# Fitting a nanobody to a CHC2 zinc finger domain

The surface this nanobody covers is mostly helical, a patch of isoleucines and leucine set among polar and charged side chains. It belongs to a zinc finger CHC2-type domain-containing protein from Bacteroidetes bacterium 4484_276.

Target sequence: MEIKEIKHSLSIETVLQHYNLKPNKNQMINCPFHKDDKPSLKIYPKTNSFNCFGCDTGGDQIEFIQLKEKCNNFIAS

Starting nanobody: QVQLQESGGGLVQAGGSLRLSCVASGRESHVHADVWFRQAPGKERKFVAAIALFELLYAESVKGRFTISRDNAKNTVHLQMNSLKPEDTAVYYCHSYDYPYGVDYWGKGTQVTVSS

Predicted structure:
């Protein structure tokens, strides 16, 4: 019952802080899911979501974790 | 997979304190939520406290009395329970959710009994 709400209570800002990613004043970061030397991924705190305008990757804060952990596994190999 | 084991329950007088522990074994990810639930006989399981990544959440009935904490070196989550009341009597369950894998794990529970 409350388990679903607890899982999704995690804010995208907390997720970004965990990965040491700091949005600029326009709520943008360099996308960690494709090679990019300019900020192209927008953070939407009100909906706990993101979208990259460079590679079209997007989703909620849980999907961010899942994508980031997948990328980390590829890099570490 | 992940296995959770609670400990630290027992019988205590009202106004007393207990410290619960939940030890996780087999965990491969450090990106998770840890939750305490409790269930009194004949009642629904209720949320007590959680750490979602590092965000802290408390049920209103326990704020100021209970403190959840995590010791990552020991893969252990604690629930410090102070100013205990008879209404806190329940089986306390540890729950863990691994965000990367989307999987839930449950402990078997530990009994807490608060006498008046």
């Amino acid at each position: 019952m409350e388990i679903k709400e607890i899982k999704h209570s995690l804010s995208i800002e907390t997720v970004l802080q965990h990965y040491n990613l700091k949005p600029n004043k326009n709520q943008m970061i360099n996308c960690p899911f494709h090679k990019d030397d300019k900020p192209s991924l927008k953070i939407y705190p009100k909906t706990n979501s993101f979208n990259c305008f460079g590679c079209d990757t997007g989703g909620d804060q849980i999907e961010f974790i899942q994508l980031k952990e997948k990328c980390n596994n590829f890099i570490a190999s | 997979q992940v296995q959770l084991q609670e400990s630290g329950g027992g019988l205590v007088q009202a106004g007393g304190s207990l410290r619960l522990s939940c030890v996780a074994s087999g965990r491969e990810s450090h990106v998770h939520a840890d939750v305490w639930f409790r269930q009194a006989p004949g009642k629904e399981r209720k949320f007590v406290a959680a750490i979602a990544l590092f965000e802290l959440l408390y049920a209103e009935s326990v704020k100021g009395r209970f403190t959840i904490s995590r010791d990552n070196a020991k893969n252990t989550v604690h629930l410090q329970m102070n100013s205990l009341k008879p209404e806190d009597t329940a089986v306390y369950y540890c729950h863990s959710y691994d965000y990367p894998y989307g999987v839930d794990y449950w402990g078997k529970g530990t009994q807490v009994t608060v006498s008046s």

All structures and binding changes here come from a computer model's assessment of predicted interfaces, not from measurement. Each candidate makes a few swaps in the working design, the best nanobody so far. Numbering is sequential along each chain, and residues are the nanobody's unless assigned to the target.

1. What do L53F and D104Y do, given that CDR2's L53 rests on target L10, T14 and H18 and CDR3's D104 forms a salt bridge with target K7? Predicted affinity falls. F53 additionally reaches target I65, while Y104 touches target I3 and hydrogen-bonds to K7. Losing the charge pair may outweigh these gains.

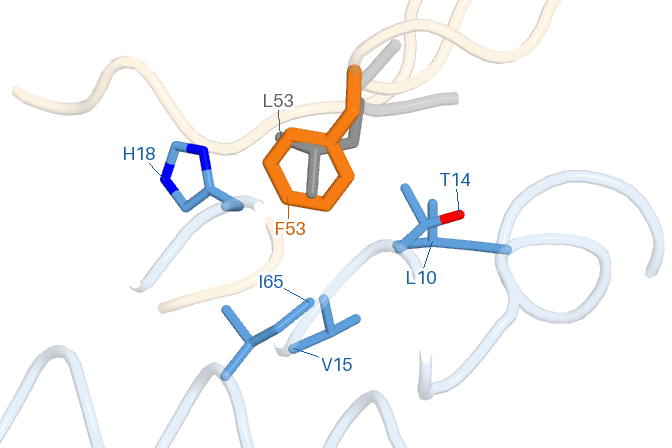
L53F beside target L10, T14, H18 and I65, with the old side chain gray, the new one orange and the target blue. Here and below, any dashes link polar atoms that lie close in one sampled model; a bond that most other predictions lack is treated as absent in the text.

2. E55 in CDR2 hydrogen-bonds to target S11 and T14, and Y97 in CDR3 lies against target K7, so what follows from E55D and Y97F? The pair is predicted to be beneficial and joins the working design. D55 keeps the bonds to target T14 and the S11 backbone but loses the S11 side chain and L10. F97 still meets target K7. These contacts do not explain the gain.

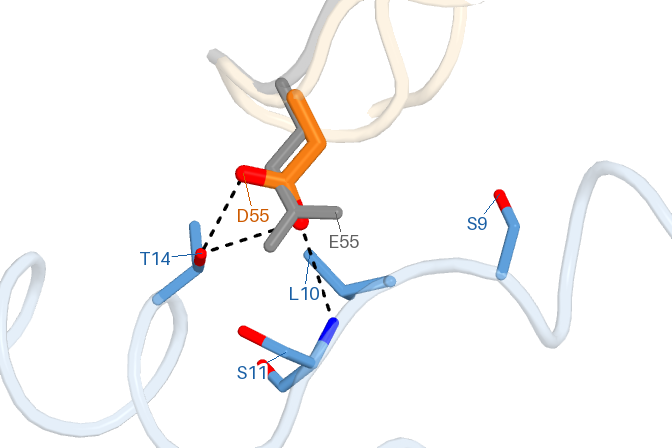
E55D near target L10, S11 and T14.

3. How about V35I, at a CDR1 contact with target I6, plus Y99D, where CDR3 nestles among target K7, L10, I62 and I65? Predicted affinity falls sharply, and no reliable bound structure emerges. The likelier culprit is D99, which puts a small charged group where a ring covers hydrophobic surface.

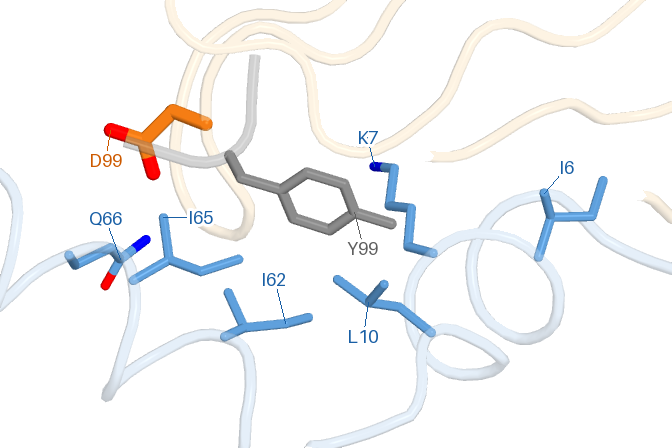
Y99D overlaid on the earlier pose, among target K7, L10, I62 and I65.

4. What happens with F54D and D55R in CDR2, where F54 covers target T14, Q17 and H18 and D55 bonds to target S11 and T14? The candidate is predicted to be damaging. D54 has no stable partner and R55 touches only target S9, so lost packing and hydrogen bonds may both contribute.

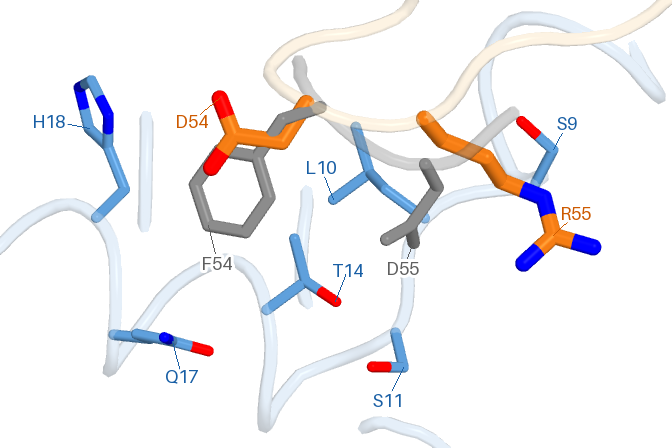
F54D and D55R alongside target S9, S11, T14, Q17 and H18.

5. How do L53S and D104S fare, replacing the leucine on target L10, T14 and H18 and the aspartate paired with target K7? They are predicted to be strongly deleterious, and the model cannot place the nanobody with confidence. Serine probably replaces neither the hydrophobic bulk nor the charge.

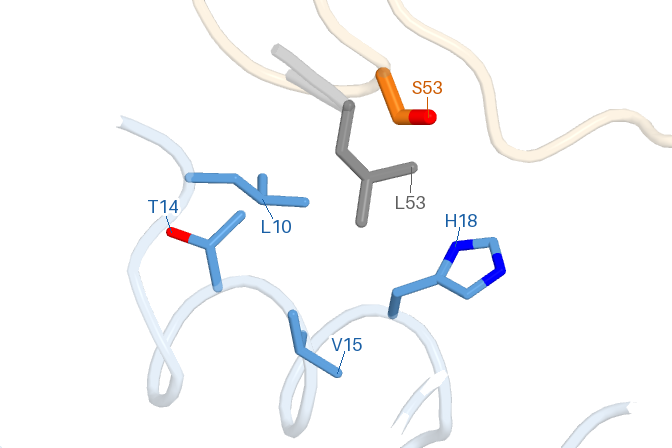
L53S facing target L10, T14, V15 and H18.

6. A33 in CDR1 has no stable target contact, while P100 in CDR3 touches target I65 and E69. What comes of A33L and P100A? Predicted affinity rises, and both swaps are kept. L33 reaches target I6 and K7, and A100 retains target E69. Among other shifts, L57 moves from target S9 to M1 and H95 meets target I3. Leucine plausibly fills a gap, though removing proline may also relax CDR3.

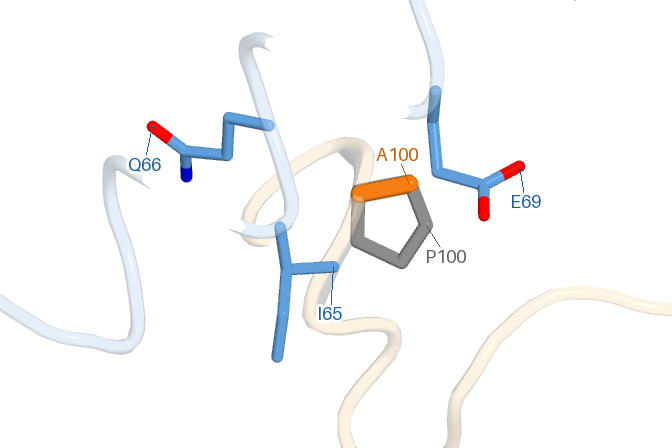
P100A next to target I65, Q66 and E69.

7. With L33 against target I6 and K7, and CDR3's Y101 grazing target N73, what do L33F and Y101R bring? A large drop in predicted affinity. F33 keeps the same partners, R101 finds none, and D55 loses its bond to the target S11 backbone. The ring may crowd the interface, or the added charge may be unfavorable.

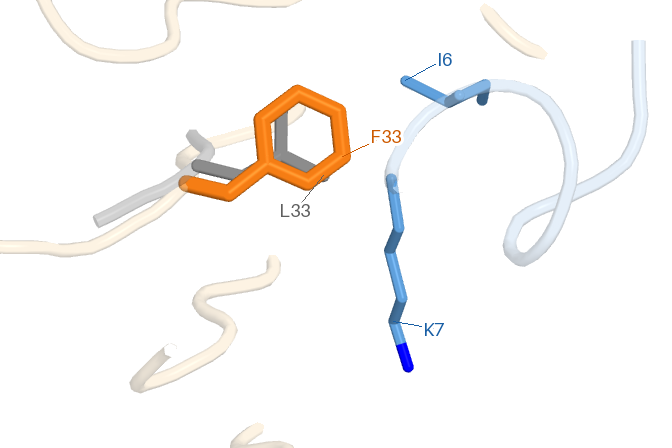
L33F against target I6 and K7.

8. What if CDR2 takes A52G, D55K and L57R, where A52 meets target L10, D55 bonds to target S11 and T14, and L57 touches target M1? The trio is predicted to be severely damaging. G52 and K55 lose steady contact, and a new hydrogen bond from R57 to target S9 apparently cannot compensate.

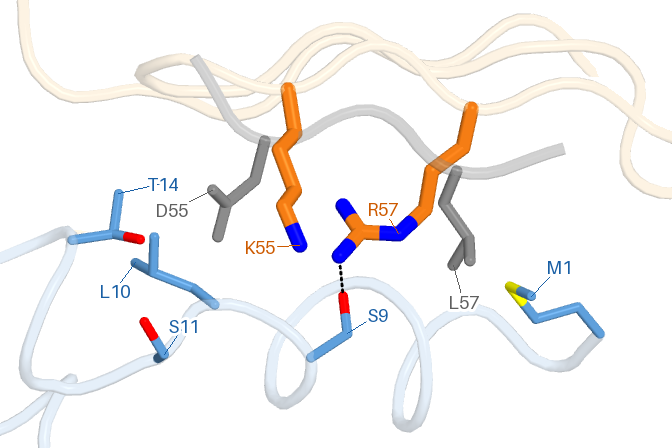
D55K and L57R near target M1, S9, S11 and T14.

9. CDR1's V31 sits against target H18 and I65, and A52 against target L10. Where do V31L and A52I lead? Predicted affinity falls. Both keep their partners, but L53, F54 and D55 each give up some contact, suggesting that the extra bulk nudges CDR2 out of place.

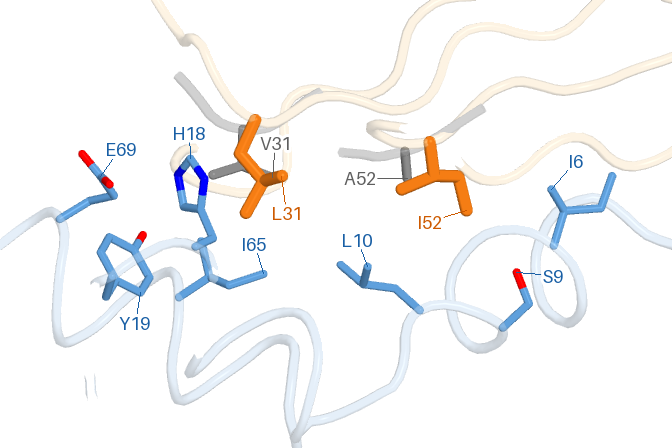
V31L and A52I around target L10, H18 and I65.

10. What is the effect of F97D and Y99F, when both rings flank target K7 and Y99 also hydrogen-bonds to its backbone? The pair is predicted to be highly deleterious. D97 gains a salt bridge to target K7 as D104 loses its own, and F99 keeps the packing without the bond to that lysine's backbone. The missing hydroxyl or a partly buried carboxylate could be responsible.

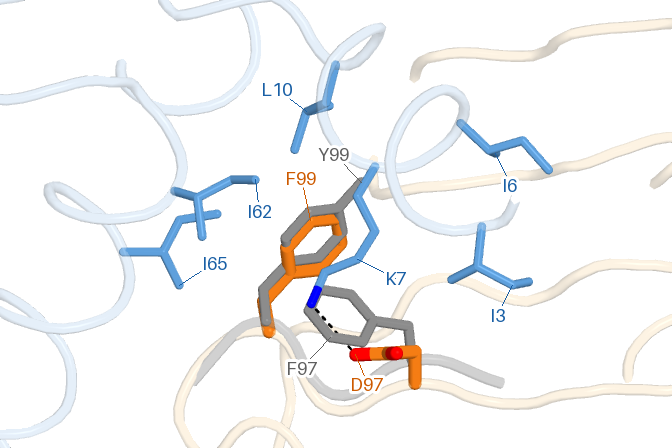
F97D and Y99F with target K7, L10, I62 and I65.

11. How do F54D and D55R, replacing contacts with target L10, S11, T14 and Q17, behave alongside E28L at a CDR1 position with no steady partner? They are predicted to be neutral, and the working design stays. L28 makes no stable contact, while D54 and R55 only brush the target. The contrast with candidate 4 may reflect E28L or the changed background; the contacts do not settle it.

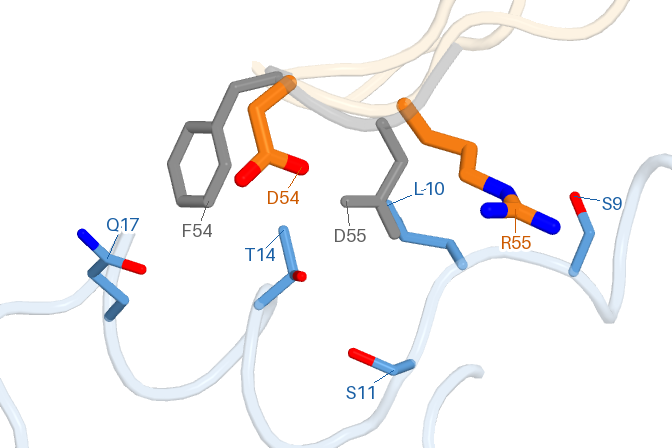
F54D and D55R beside target S9, L10, T14 and Q17.

12. L33 touches target I6 and K7, F54 target T14 and Q17, and L57 target M1. What about L33P, F54M and L57N? Predicted affinity plunges, leaving no trustworthy bound arrangement. Proline may distort the CDR1 backbone while removing leucine's packing, although the other swaps could share the blame.

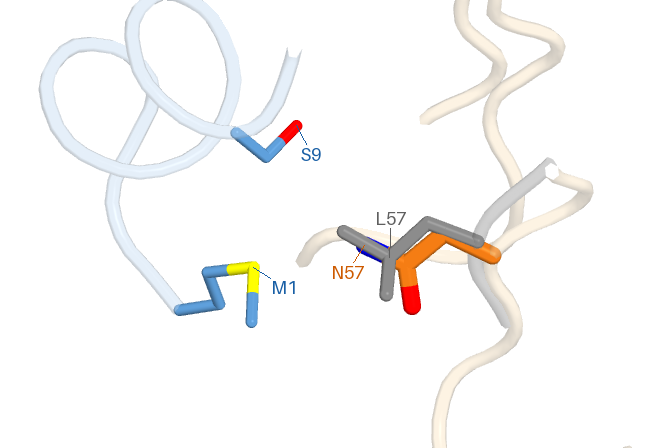
L57N overlaid on the earlier pose, near target M1 and S9.

13. What changes with F54Y, beside target T14 and Q17, and A100L, beside target E69? The swaps are predicted to be tolerated, with no clear gain, and are not kept. Their partners stay the same, suggesting spare room at both positions.

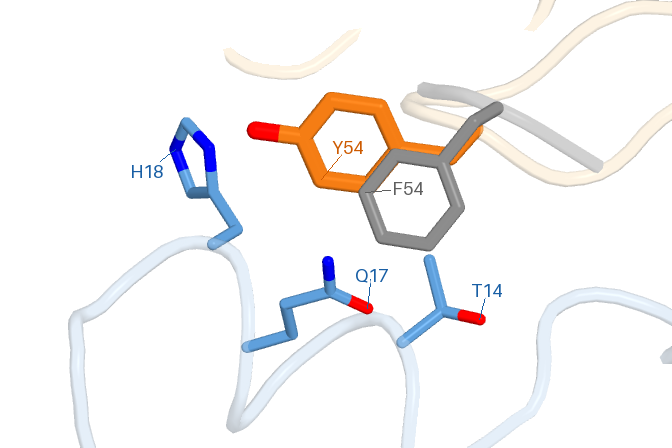
F54Y by target T14, Q17 and H18.

14. How does the interface respond to L33E and L53Y, replacing one leucine on target I6 and K7 and another on target L10, T14 and H18? Predicted affinity falls steeply, and the binding geometry becomes uncertain. Glutamate may be too polar beside target I6 despite the nearby lysine, and tyrosine may be too large.

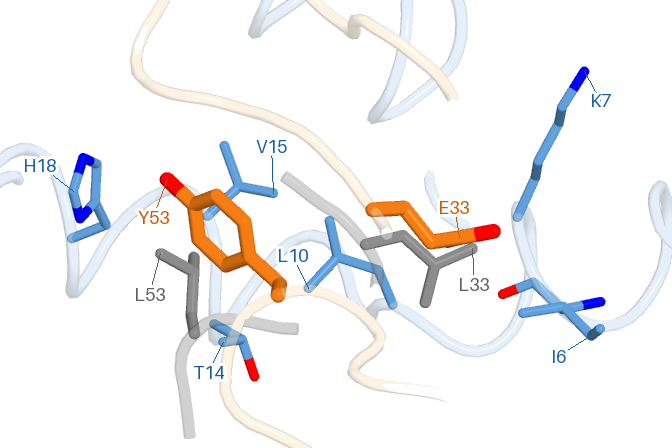
L33E and L53Y among target I6, K7, L10, T14 and H18.

15. What results from combining V31L, at target H18 and I65, with F54D, at target T14 and Q17? Predicted affinity holds about level, so the working design is unchanged. L31 trades target I65 for E69, D54 skims target T14, and D55 gains a hydrogen bond to target S11. This hints that A52I is the costlier swap in candidate 9.

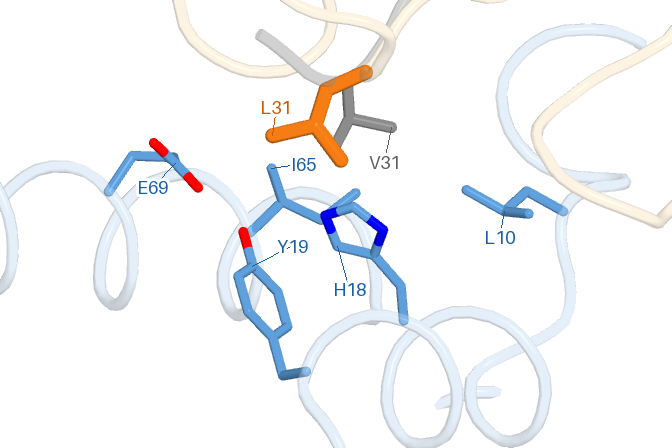
V31L near target H18, I65 and E69.

16. F54 lies on target T14 and Q17, D55 bonds to target T14 and the S11 backbone, and Y101 grazes target N73. What do F54R, D55E and Y101F deliver? The combination is predicted to be advantageous and is carried forward. R54 touches the target only lightly and F101 has no stable contact, but the restored E55 again bonds to the target S11 side chain. That reach may help, yet candidate 2 improves with the reverse swap, so glutamate cannot take sole credit.

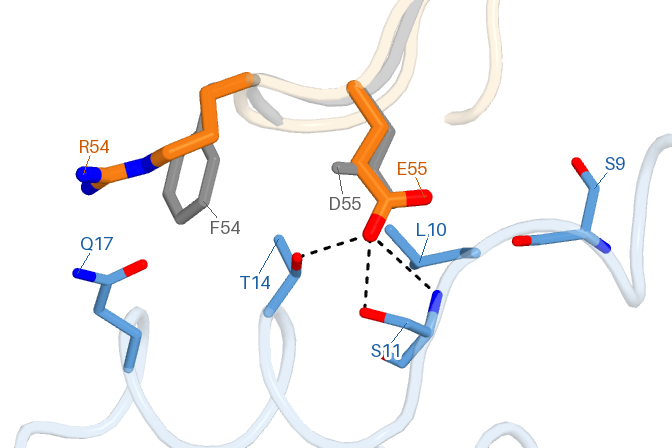
F54R and D55E alongside target L10, S11, T14 and Q17.

17. What happens under Y99H and A100V, with Y99 set among target K7, L10, I62 and I65 and A100 against target E69? The candidate is predicted to be very damaging. H99 retains only target I65, while V100 still meets target E69. Since position 100 accepts leucine in candidate 13, losing the tyrosine is the likelier cause.

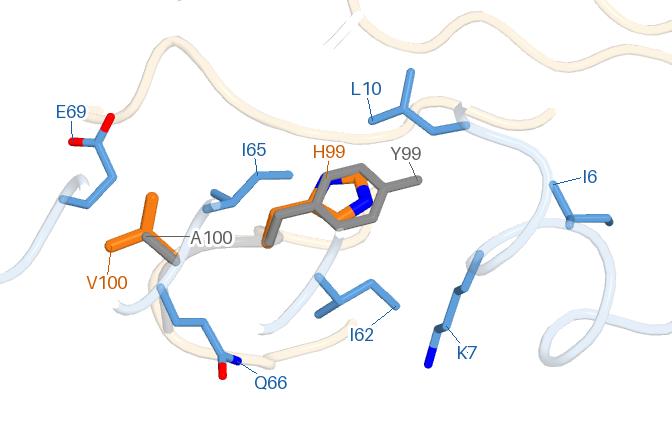
Y99H and A100V with target K7, L10, I62, I65 and E69.

The best design is candidate 16, with predicted affinity far above that of the starting nanobody. It carries A33L, F54R, Y97F, P100A and Y101F, and position 55 is back to glutamate.

Final sequence: QVQLQESGGGLVQAGGSLRLSCVASGRESHVHLDVWFRQAPGKERKFVAAIALRELLYAESVKGRFTISRDNAKNTVHLQMNSLKPEDTAVYYCHSFDYAFGVDYWGKGTQVTVSS

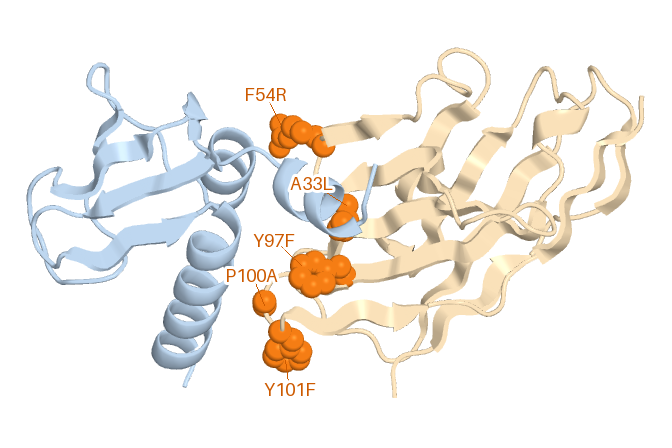
The final complex, with the target pale blue, the nanobody pale orange and side chains that differ from the start as orange spheres.

The predictions favor a binder that covers this target's hydrophobic patch with moderately sized side chains: L33 on target I6 and K7, L53 on target L10, T14 and H18, and a small A52 beside target L10. V35 and the framework's F37 and F47 complete the cover around target I6.

They also favor a few polar anchors. Y99 combines broad packing with a hydrogen bond to the backbone of target K7, while F97 lies along that lysine and D104 pairs with its charge. An acidic residue at 55 bonds to target S11 and T14, though one candidate does without it at no clear cost.

Positions 54 and 100 appear more forgiving. The changes to avoid, each seen only alongside other swaps, are replacing Y99, L53 or D104, putting a ring, proline or acid at 33, placing aspartate at 97, and resizing A52.